# Fitting a helical minibinder to archaeal ribosomal protein eS6

This site on archaeal eS6, a protein of the small ribosomal subunit, poses a mixed chemical problem. Flexible, positively charged arginines and lysines surround strands where glycines leave the backbone exposed. A binder has to cover that surface while compensating the polar groups it takes out of water.

Target sequence: MEFILCIGDPRTGKTYRLDLDKEKGSVLMGKKIGDIVPGESLGLPGYRLKITGGRDKDGFPLHPGVHGTIRKKILLSGGPGFRPRHKGDRRTKLVRGNILLEDVKQINLKVVEWGPEPIDNYLGKKEEEGGGADSKNE

Starting binder, 73 residues: QEPTQEDIINLLDNLIDELDQQGDEENEKIIDGIEFLIDTIENMGPFDKQYIIDELEEMDNDELDYIIDLLRQ

Modelled complex:
């Protein structure tokens, strides 16, 4: 099972996209949107990252207001899955619950506490298989 | 000269409205994808132009070409 991890660093303005294998991704299983995870679990010592969102393998967004791991049609007035054009607009949309399991494909994280070294030092130290891995993110 | 995060979100919102007005059920997937991208941008904080371009290209829809071209300038 592979996960796509998108880490946004508001200090540098960079977004890091990386593929995690099942073993590394397992530290995120059972957590929910809004949880803060220690960066040590993700290979980023000293960092703290907030889970801000994600989507499952079929593309349905995880919704912070929907508890659990199932997909559910809910009437949305805003947030993940629906952007209202006018005040009061609502639409029924299929969303996925807020708890991370192995059916999740993409997990969005935001840096909220920075470690002693830039993220590039950790993510750029290993060559990725398949090329393009050492291209800059600056 | 460079578009701001708010500028891009406004363009994406206008595209959602245009696609929704077409009434084509096939647009629902693209609308859902654009809404997720906007939510990602707003919640992660950084404006990363290349990330936005990459996500829009993965949607593989001709209606997105003008935004992709704008971002590439």
């Amino acid at each position: 099972m592979e996960f796509i991890l998108c880490i946004g660093d508001p200090r540098t303005g960079k977004t890091y996209r990386l593929d995690l294998d099942k073993e590394k991704g397992s530290v995120l299983m059972g957590k929910k949107i809004g949880d803060i995870v220690p960066g040590e679990s993700l290979g980023l010592p000293g960092y703290r990252l907030k889970i801000t969102g994600g989507r499952d393998k079929d593309g349905f967004p995880l919704h912070p207001g929907v508890h659990g791991t199932i997909r559910k049609k809910i009437l949305l007035s805003g947030g993940p899955g629906f952007r209202p054009r006018h005040k009061g607009d609502r639409r029924t949309k299929l969303v996925r619950g807020n708890i991370l399991l192995e059916d999740v494909k993409q997990i969005n994280l935001k840096v909220v506490e920075w470690g002693p070294e830039p993220i590039d030092n950790y993510l750029g130290k290993k060559e990725e298989e398949g090329g393009g891995a050492d291209s800059k993110n600056e | 000269q460079e578009p701001t995060q708010e500028d891009i979100i406004n363009l994406l919102d206008n595209l959602i409205d245009e696609l929704d007005q077409q009434g084509d059920e096939e647009n629902e997937k693209i609308i859902d994808g654009i809404e997720f991208l906007i939510d990602t941008i707003e919640n992660m904080g950084p404006f990363d132009k290349q990330y936005i371009i990459d996500e829009l290209e993965e949607m593989d829809n001709d209606e997105l070409d003008y935004i992709i071209d704008l971002l590439r300038q």

All structures and binding effects described here are computed, and none is measured. Each trial modifies the parent sequence, meaning the best design so far, and its changes are carried forward only where stated.

## Trial 1: E58Q

Binder E58, in helix 3, forms a salt bridge with target R17. The E58Q variant's affinity is estimated to be close to that of the parent sequence, which stays in place. Q58 has no lasting target contact, suggesting that this bridge adds little.

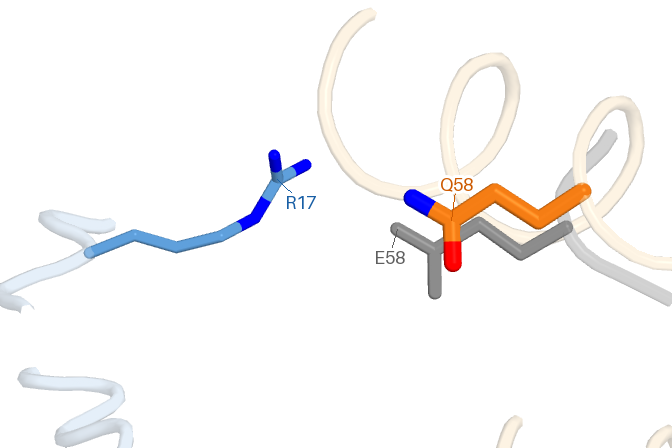
E58Q beside target R17, with the old side chain gray, the new one orange and target residues blue. Dashes in these pictures mark polar contacts in a single prediction; the description keeps to bonds found in a majority of the models.

## Trial 2: F36D+M44Y+D48T

In binder helix 2, F36 lies against target G54, R55 and Q106, and M44 against target C6, I7, G8 and N108. Binder loop residue D48 hydrogen-bonds to the backbone of target T15. Once these changes are made, the binder is predicted to grip more loosely than the parent sequence. No reliable binding geometry emerges. Burying a charge at 36 or crowding position 44 could be responsible, as could the change at 48.

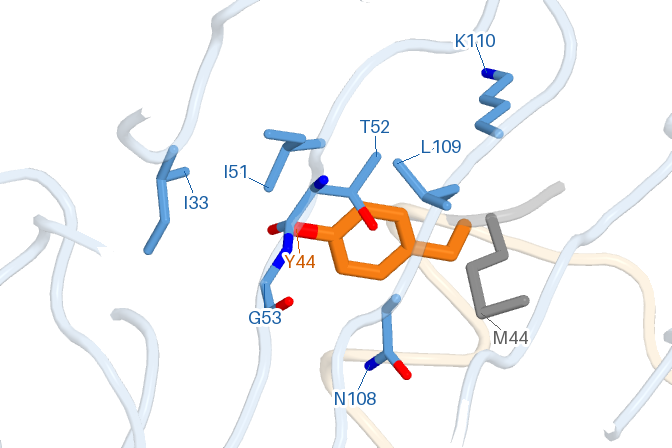
M44Y, overlaid on the parent's pose, near target T52, G53, N108 and L109.

## Trial 3: D17K

Binder D17, in helix 1, rests against target R85. When you put D17K into the binder, predicted affinity rises, and the change is kept. K17 still touches R85, while binder D20 and E35 gain salt bridges to that arginine and binder I16 meets target R83. Removing a competing carboxylate may free R85 to pair with better-placed acids.

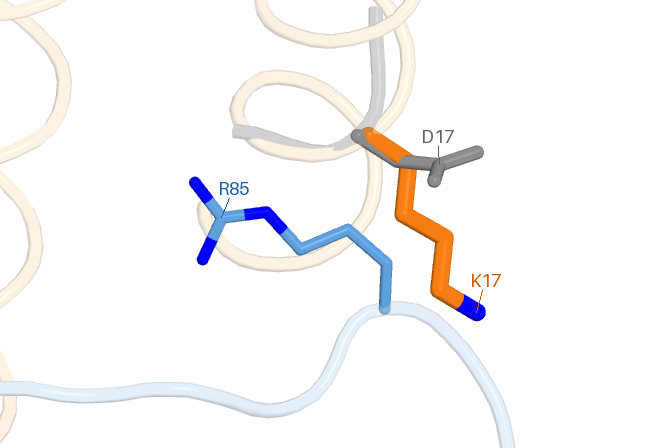
D17K beside target R85.

## Trial 4: K17W+F47K

Binder K17 lies along target R85, and loop residue F47 grazes target G13. This variant's affinity is estimated to be far lower than that of the parent sequence. Its placement is uncertain, so contacts cannot show whether added bulk at 17 or the lost ring at 47 matters more.

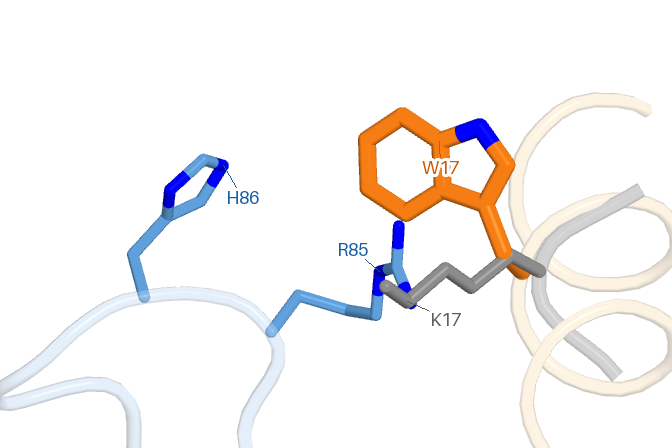
K17W near target R85 and H86.

## Trial 5: N43Q+M44L

At the end of binder helix 2, N43 only brushes target T52 and K110, while M44 covers target C6, I7, G8 and N108. With both changes made, the binder is expected to grip far more tightly, and this becomes the parent sequence.

Q43 sits against target T52, makes a backbone hydrogen bond with it and also bonds to target N108. L44 keeps methionine's partners. Binder D39 gains a hydrogen bond to the backbone of target G81, while binder P46 loses touch with target P10. The longer amide probably reaches polar partners better, and leucine may fill the same space with less flexibility to lose. Neither change is tested alone.

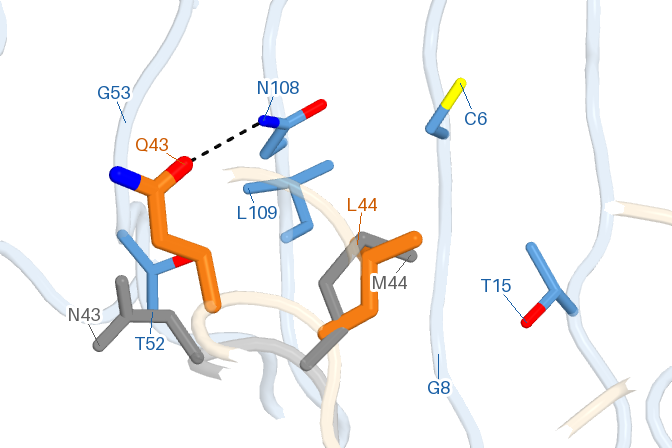
N43Q+M44L among target C6, G8, T52 and N108.

## Trial 6: E35W+Q43H

Binder E35, in helix 2, bridges target R85 and K93, touches target F82 and R83, and hydrogen-bonds to the R83 backbone. Binder Q43 bonds to target T52 and N108. When you introduce this pair, predicted affinity falls sharply. No dependable pose remains, plausibly because tryptophan cannot replace the carboxylate's network, although histidine may also fit poorly.

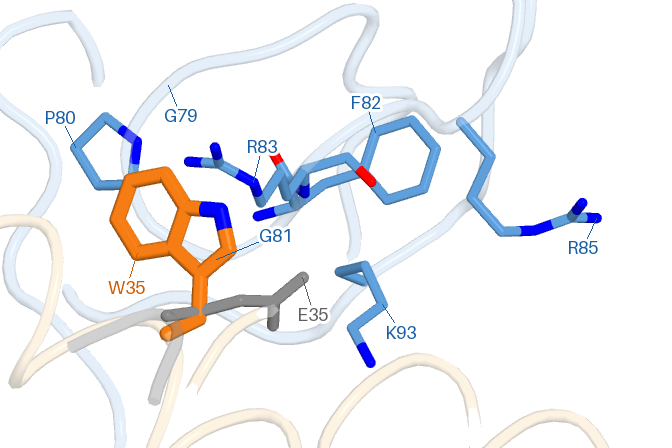
E35W near target F82, R83, R85 and K93.

## Trial 7: E28V+I31L+E55D

In binder helix 2, E28 has no stable target partner and I31 skims target R85. In helix 3, E55 pairs with target R17. The variant's estimated affinity is lower than that of the parent sequence. V28 and L31 add no contacts, D55 loses the salt bridge, and binder K17 loses a hydrogen bond to the target R85 backbone. Aspartate may be too short at 55, though its effect is not isolated.

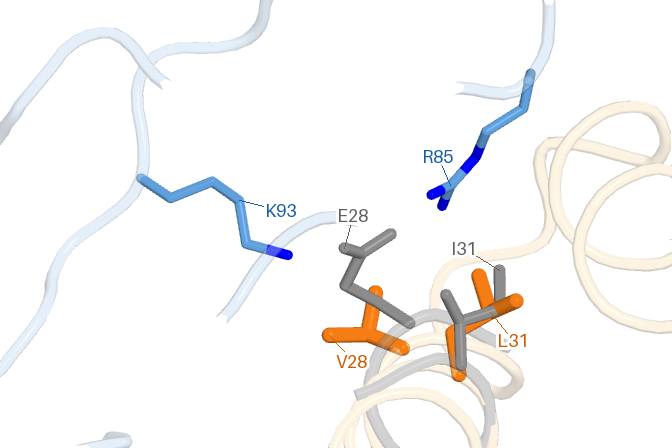
E28V+I31L with target R85 and K93.

## Trial 8: D32N+F36Y+P46R

Binder D32, in helix 2, pairs with target K93, and F36 covers target G54, R55 and Q106. Binder loop residue P46 lies over target G8, D9, G13 and K14. Once all three are changed, the modelled grip is far looser than that of the parent sequence.

N32 holds K93 by a hydrogen bond only. Y36 bonds to Q106 but leaves G54, and R46 contacts just target P10 and G13. Binder L44 gains target T15, while binder K17 loses its bond to the target R85 backbone. Poorer coverage of the glycines is a plausible cause.

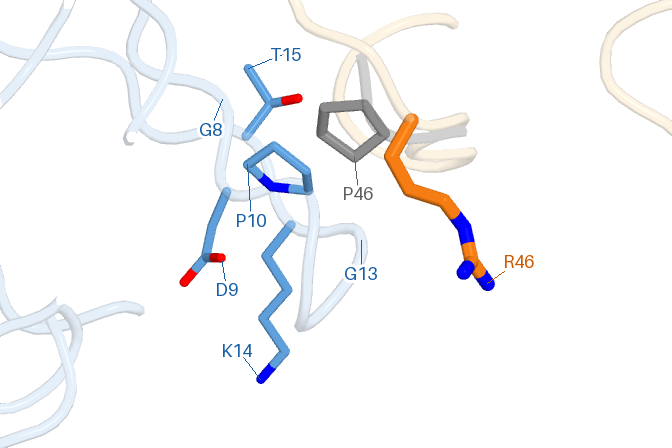
P46R beside target G8, D9, P10, G13 and K14.

## Trial 9: K17E+E42W

Binder K17 touches target R85 and bonds to its backbone, while E42, in helix 2, bridges to target R83. When you make these changes, computed affinity drops steeply. E17 forms a salt bridge with R85, but W42 hardly reaches R83. Binder I16 loses its packing against both arginines, and binder D20 against R85. An acid at 17 may again divert R85, though tryptophan could also disturb the region.

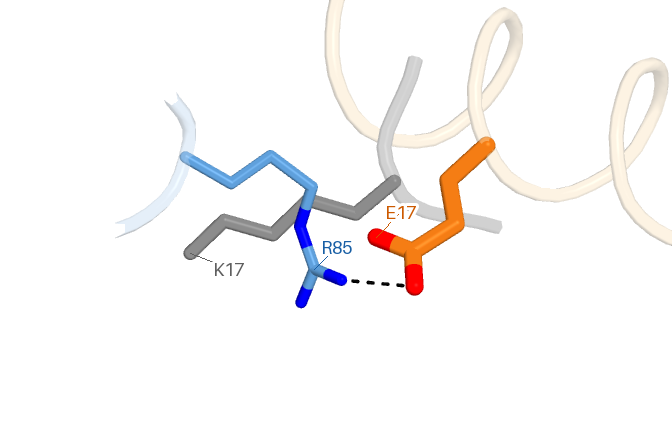
K17E beside target R85.

## Trial 10: E42I+M59L

Binder E42 pairs with target R83, whereas M59, in helix 3, makes no regular target contact. The variant's affinity is estimated to be higher than that of the parent sequence, and both changes are carried forward. I42 only grazes R83 and L59 stays off the interface, so contacts do not explain the gain. Better packing within the binder is one possibility.

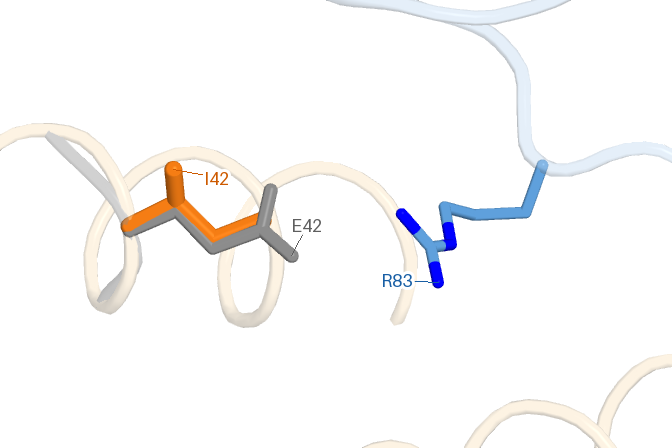
E42I beside target R83.

## Trial 11: D24Y

Binder D24 sits in a loop with no persistent target contact. Once D24Y is made, the binder is predicted to hold less tightly than the parent sequence. Y24 finds no partner either, leaving the cause unclear. The aspartate may support the loop or attract the basic site from a distance.

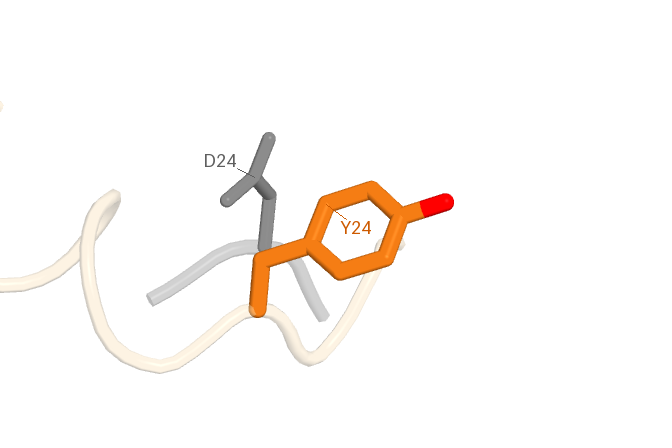
D24Y, with no target residue near enough to draw.

## Trial 12: D20W+I31Y

Binder D20, in helix 1, bridges target R85 and R91, and binder I31 lightly touches R85. When you put both aromatics in, predicted affinity falls a long way. The binder can no longer be placed with confidence. Lost charge pairing and crowding around R85 are both reasonable explanations.

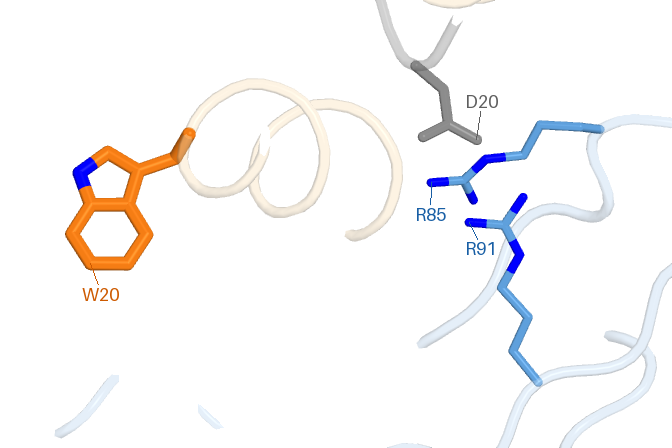
D20W, overlaid on the parent's pose, near target R85 and R91.

## Trial 13: I9V+I31L

Binder I9, in helix 1, just reaches target R83, as binder I31 does target R85. The variant's affinity is estimated to be far below that of the parent sequence. Its pose is unresolved, and such marginal contacts do not account for the loss. These isoleucines may help set the packing between the binder's helices.

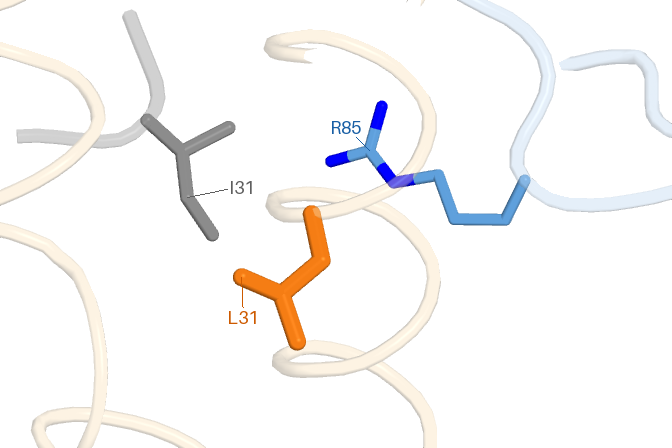
I31L, overlaid on the parent's pose, near target R85.

## Trial 14: E6K

Binder E6, early in helix 1, has no consistent target partner. With E6K made, the binder is expected to grip about as tightly as the parent sequence, which is retained. K6 also stays clear of the target, which probably explains why reversing the charge matters little.

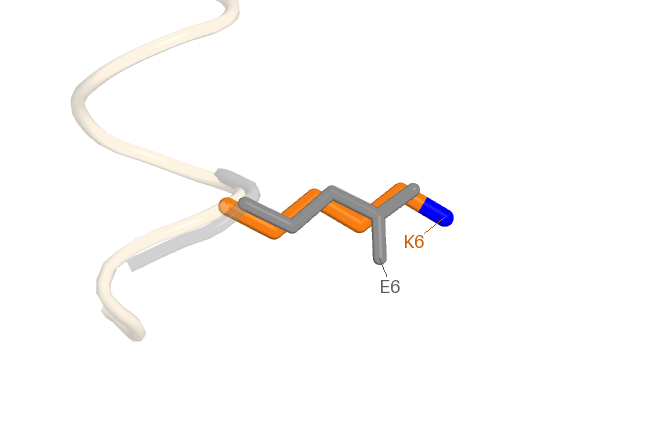
E6K, with no target residue within drawing range.

## Trial 15: D24Y+L37F+E58Q

Neither binder D24 nor L37, in helix 2, steadily engages the target, while E58 pairs with target R17. When you combine these changes, modelled affinity falls heavily. None of the new residues holds a target contact. Binder I16 leaves target R83, and binder D20 loses its packing and salt bridge with target R85. D24Y alone is unfavorable and E58Q is neutral in the starting design, so L37F may add to the damage by shifting the helices.

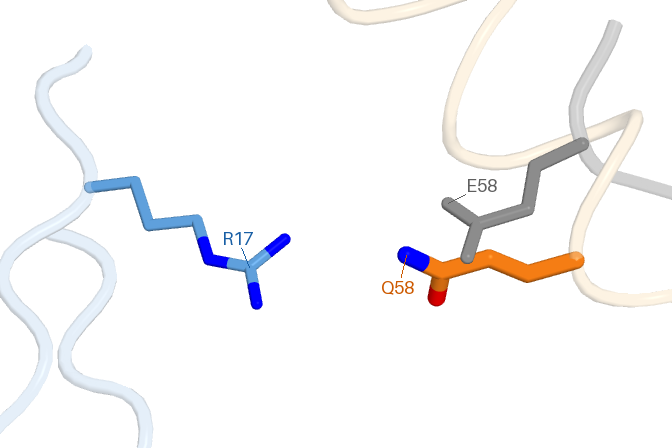
E58Q beside target R17.

## Trial 16: E35I+F36L

Binder E35 ties together target R83, R85 and K93, and F36 lies across target G54, R55 and Q106. This variant's estimated affinity is much lower than that of the parent sequence. No trustworthy pose results. Aliphatic side chains offer neither the charge nor the flat ring, and either loss could be decisive.

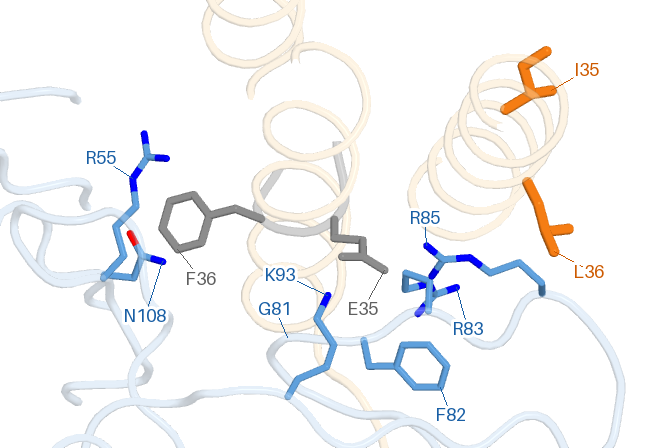
E35I+F36L, overlaid on the parent's pose, near target R55, R83, R85 and K93.

## Trial 17: Q1N+G33D+P46V

The binder's terminal Q1 and helix 2 residue G33 lack steady target contacts, while P46 covers target G8, D9, P10, G13 and K14. Once these changes are made, the binder is predicted to grip more tightly, and all three join the parent sequence.

D33 forms a salt bridge with target R55, V46 keeps proline's partners except K14, and N1 remains free. Binder K17 gains packing with target H86, binder T40 gains packing with target N108, and binder D48 adds a hydrogen bond to target T15. The new bridge is an attractive explanation, but no variant isolates it.

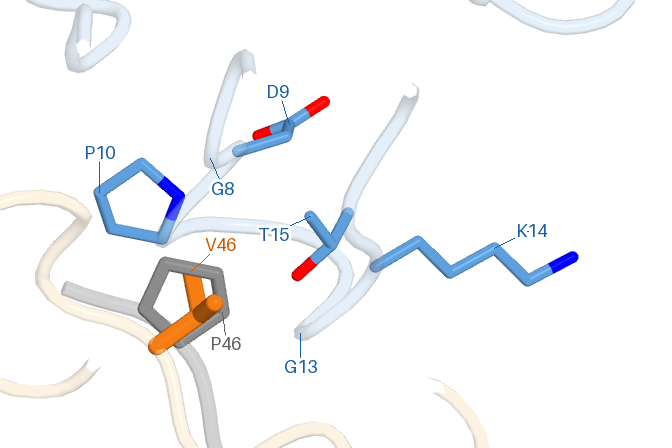
P46V beside target G8, D9, P10, G13 and K14.

## Trial 18: G45L

Binder G45, in the loop after helix 2, scarcely touches target P10 and K110. When you put leucine there, predicted affinity falls. This happens even though L45 packs against both and binder V46 gains target K14. A bulky residue may strain the turn by more than those contacts repay.

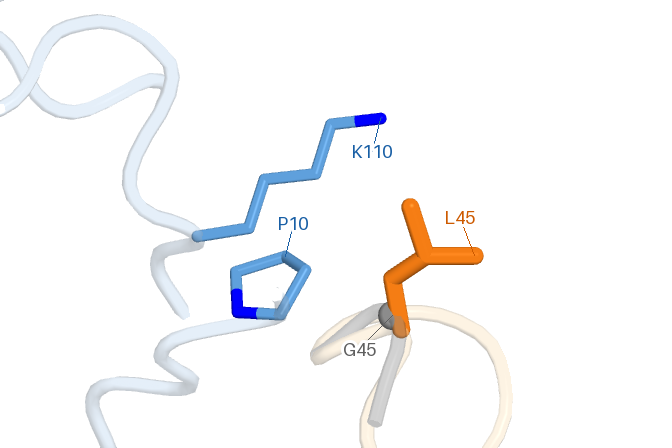
G45L near target P10 and K110.

## Trial 19: D32L+G45A

Binder D32 bridges to target K93, and G45 brushes target P10 and K110. The variant's affinity is estimated to be close to that of the parent sequence, so it is not adopted. L32 trades the bridge for a backbone hydrogen bond with target R55, A45 keeps glycine's light contacts, and binder E35 loses target F82. Both changes seem tolerable, although opposing effects could cancel.

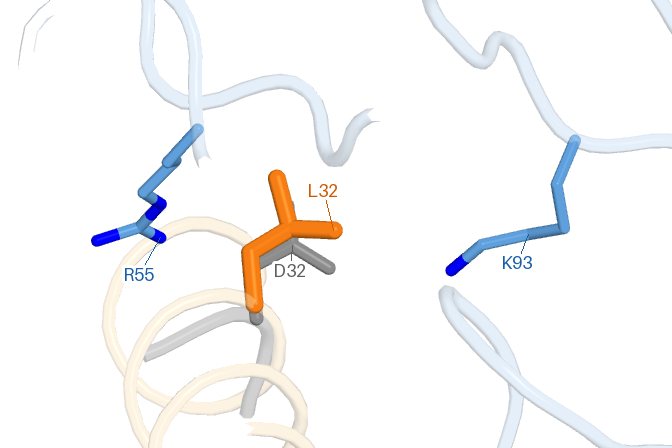
D32L near target R55 and K93.

## The resulting design

The best design comes from trial 17 and carries Q1N+D17K+G33D+E42I+N43Q+M44L+P46V+M59L. It is predicted to bind far better than the start, with a confidently modelled interface.

Final sequence: NEPTQEDIINLLDNLIKELDQQGDEENEKIIDDIEFLIDTIIQLGVFDKQYIIDELEELDNDELDYIIDLLRQ

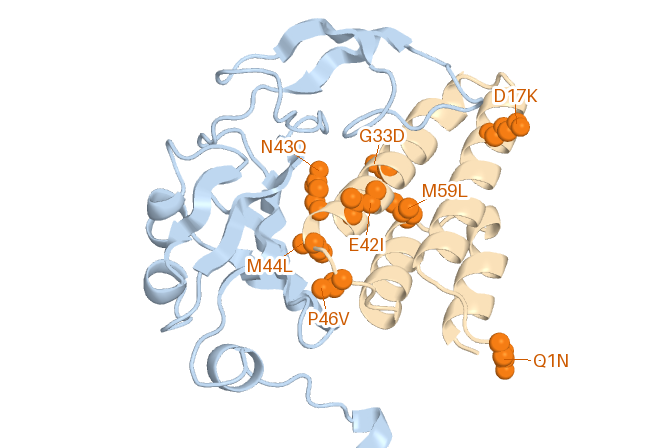
The final complex, with the target pale blue, the binder pale orange and side chains that differ from the start as orange spheres.

## What this target wants from a binder

The predictions favor a helix that fits closely over the target's strands. Binder F36 supplies a flat ring over target G54, L44 a compact hydrophobe over target C6 to G8, and Q43 a long polar side chain at target T52 and N108. Binder T40, V46, D48 and Y51 extend this surface.

Around it, they favor well-placed acids: binder D20 for target R85 and R91, E35 for target R85, K93 and the R83 backbone, D33 for target R55, and probably E55 for target R17. Salt bridges are not equally valuable. Those from binder positions 42 and 58, and perhaps 32, appear dispensable, and binder position 17 does better with lysine than aspartate despite facing an arginine.

The predictions argue against leucine at binder position 45 and tyrosine at 24. On the less certain evidence of combined changes, they also discourage replacing binder D20, E35 or F36, putting aromatic rings at 43 or 44, or altering I9, I31 and L37, which may support the fold while hardly meeting the target.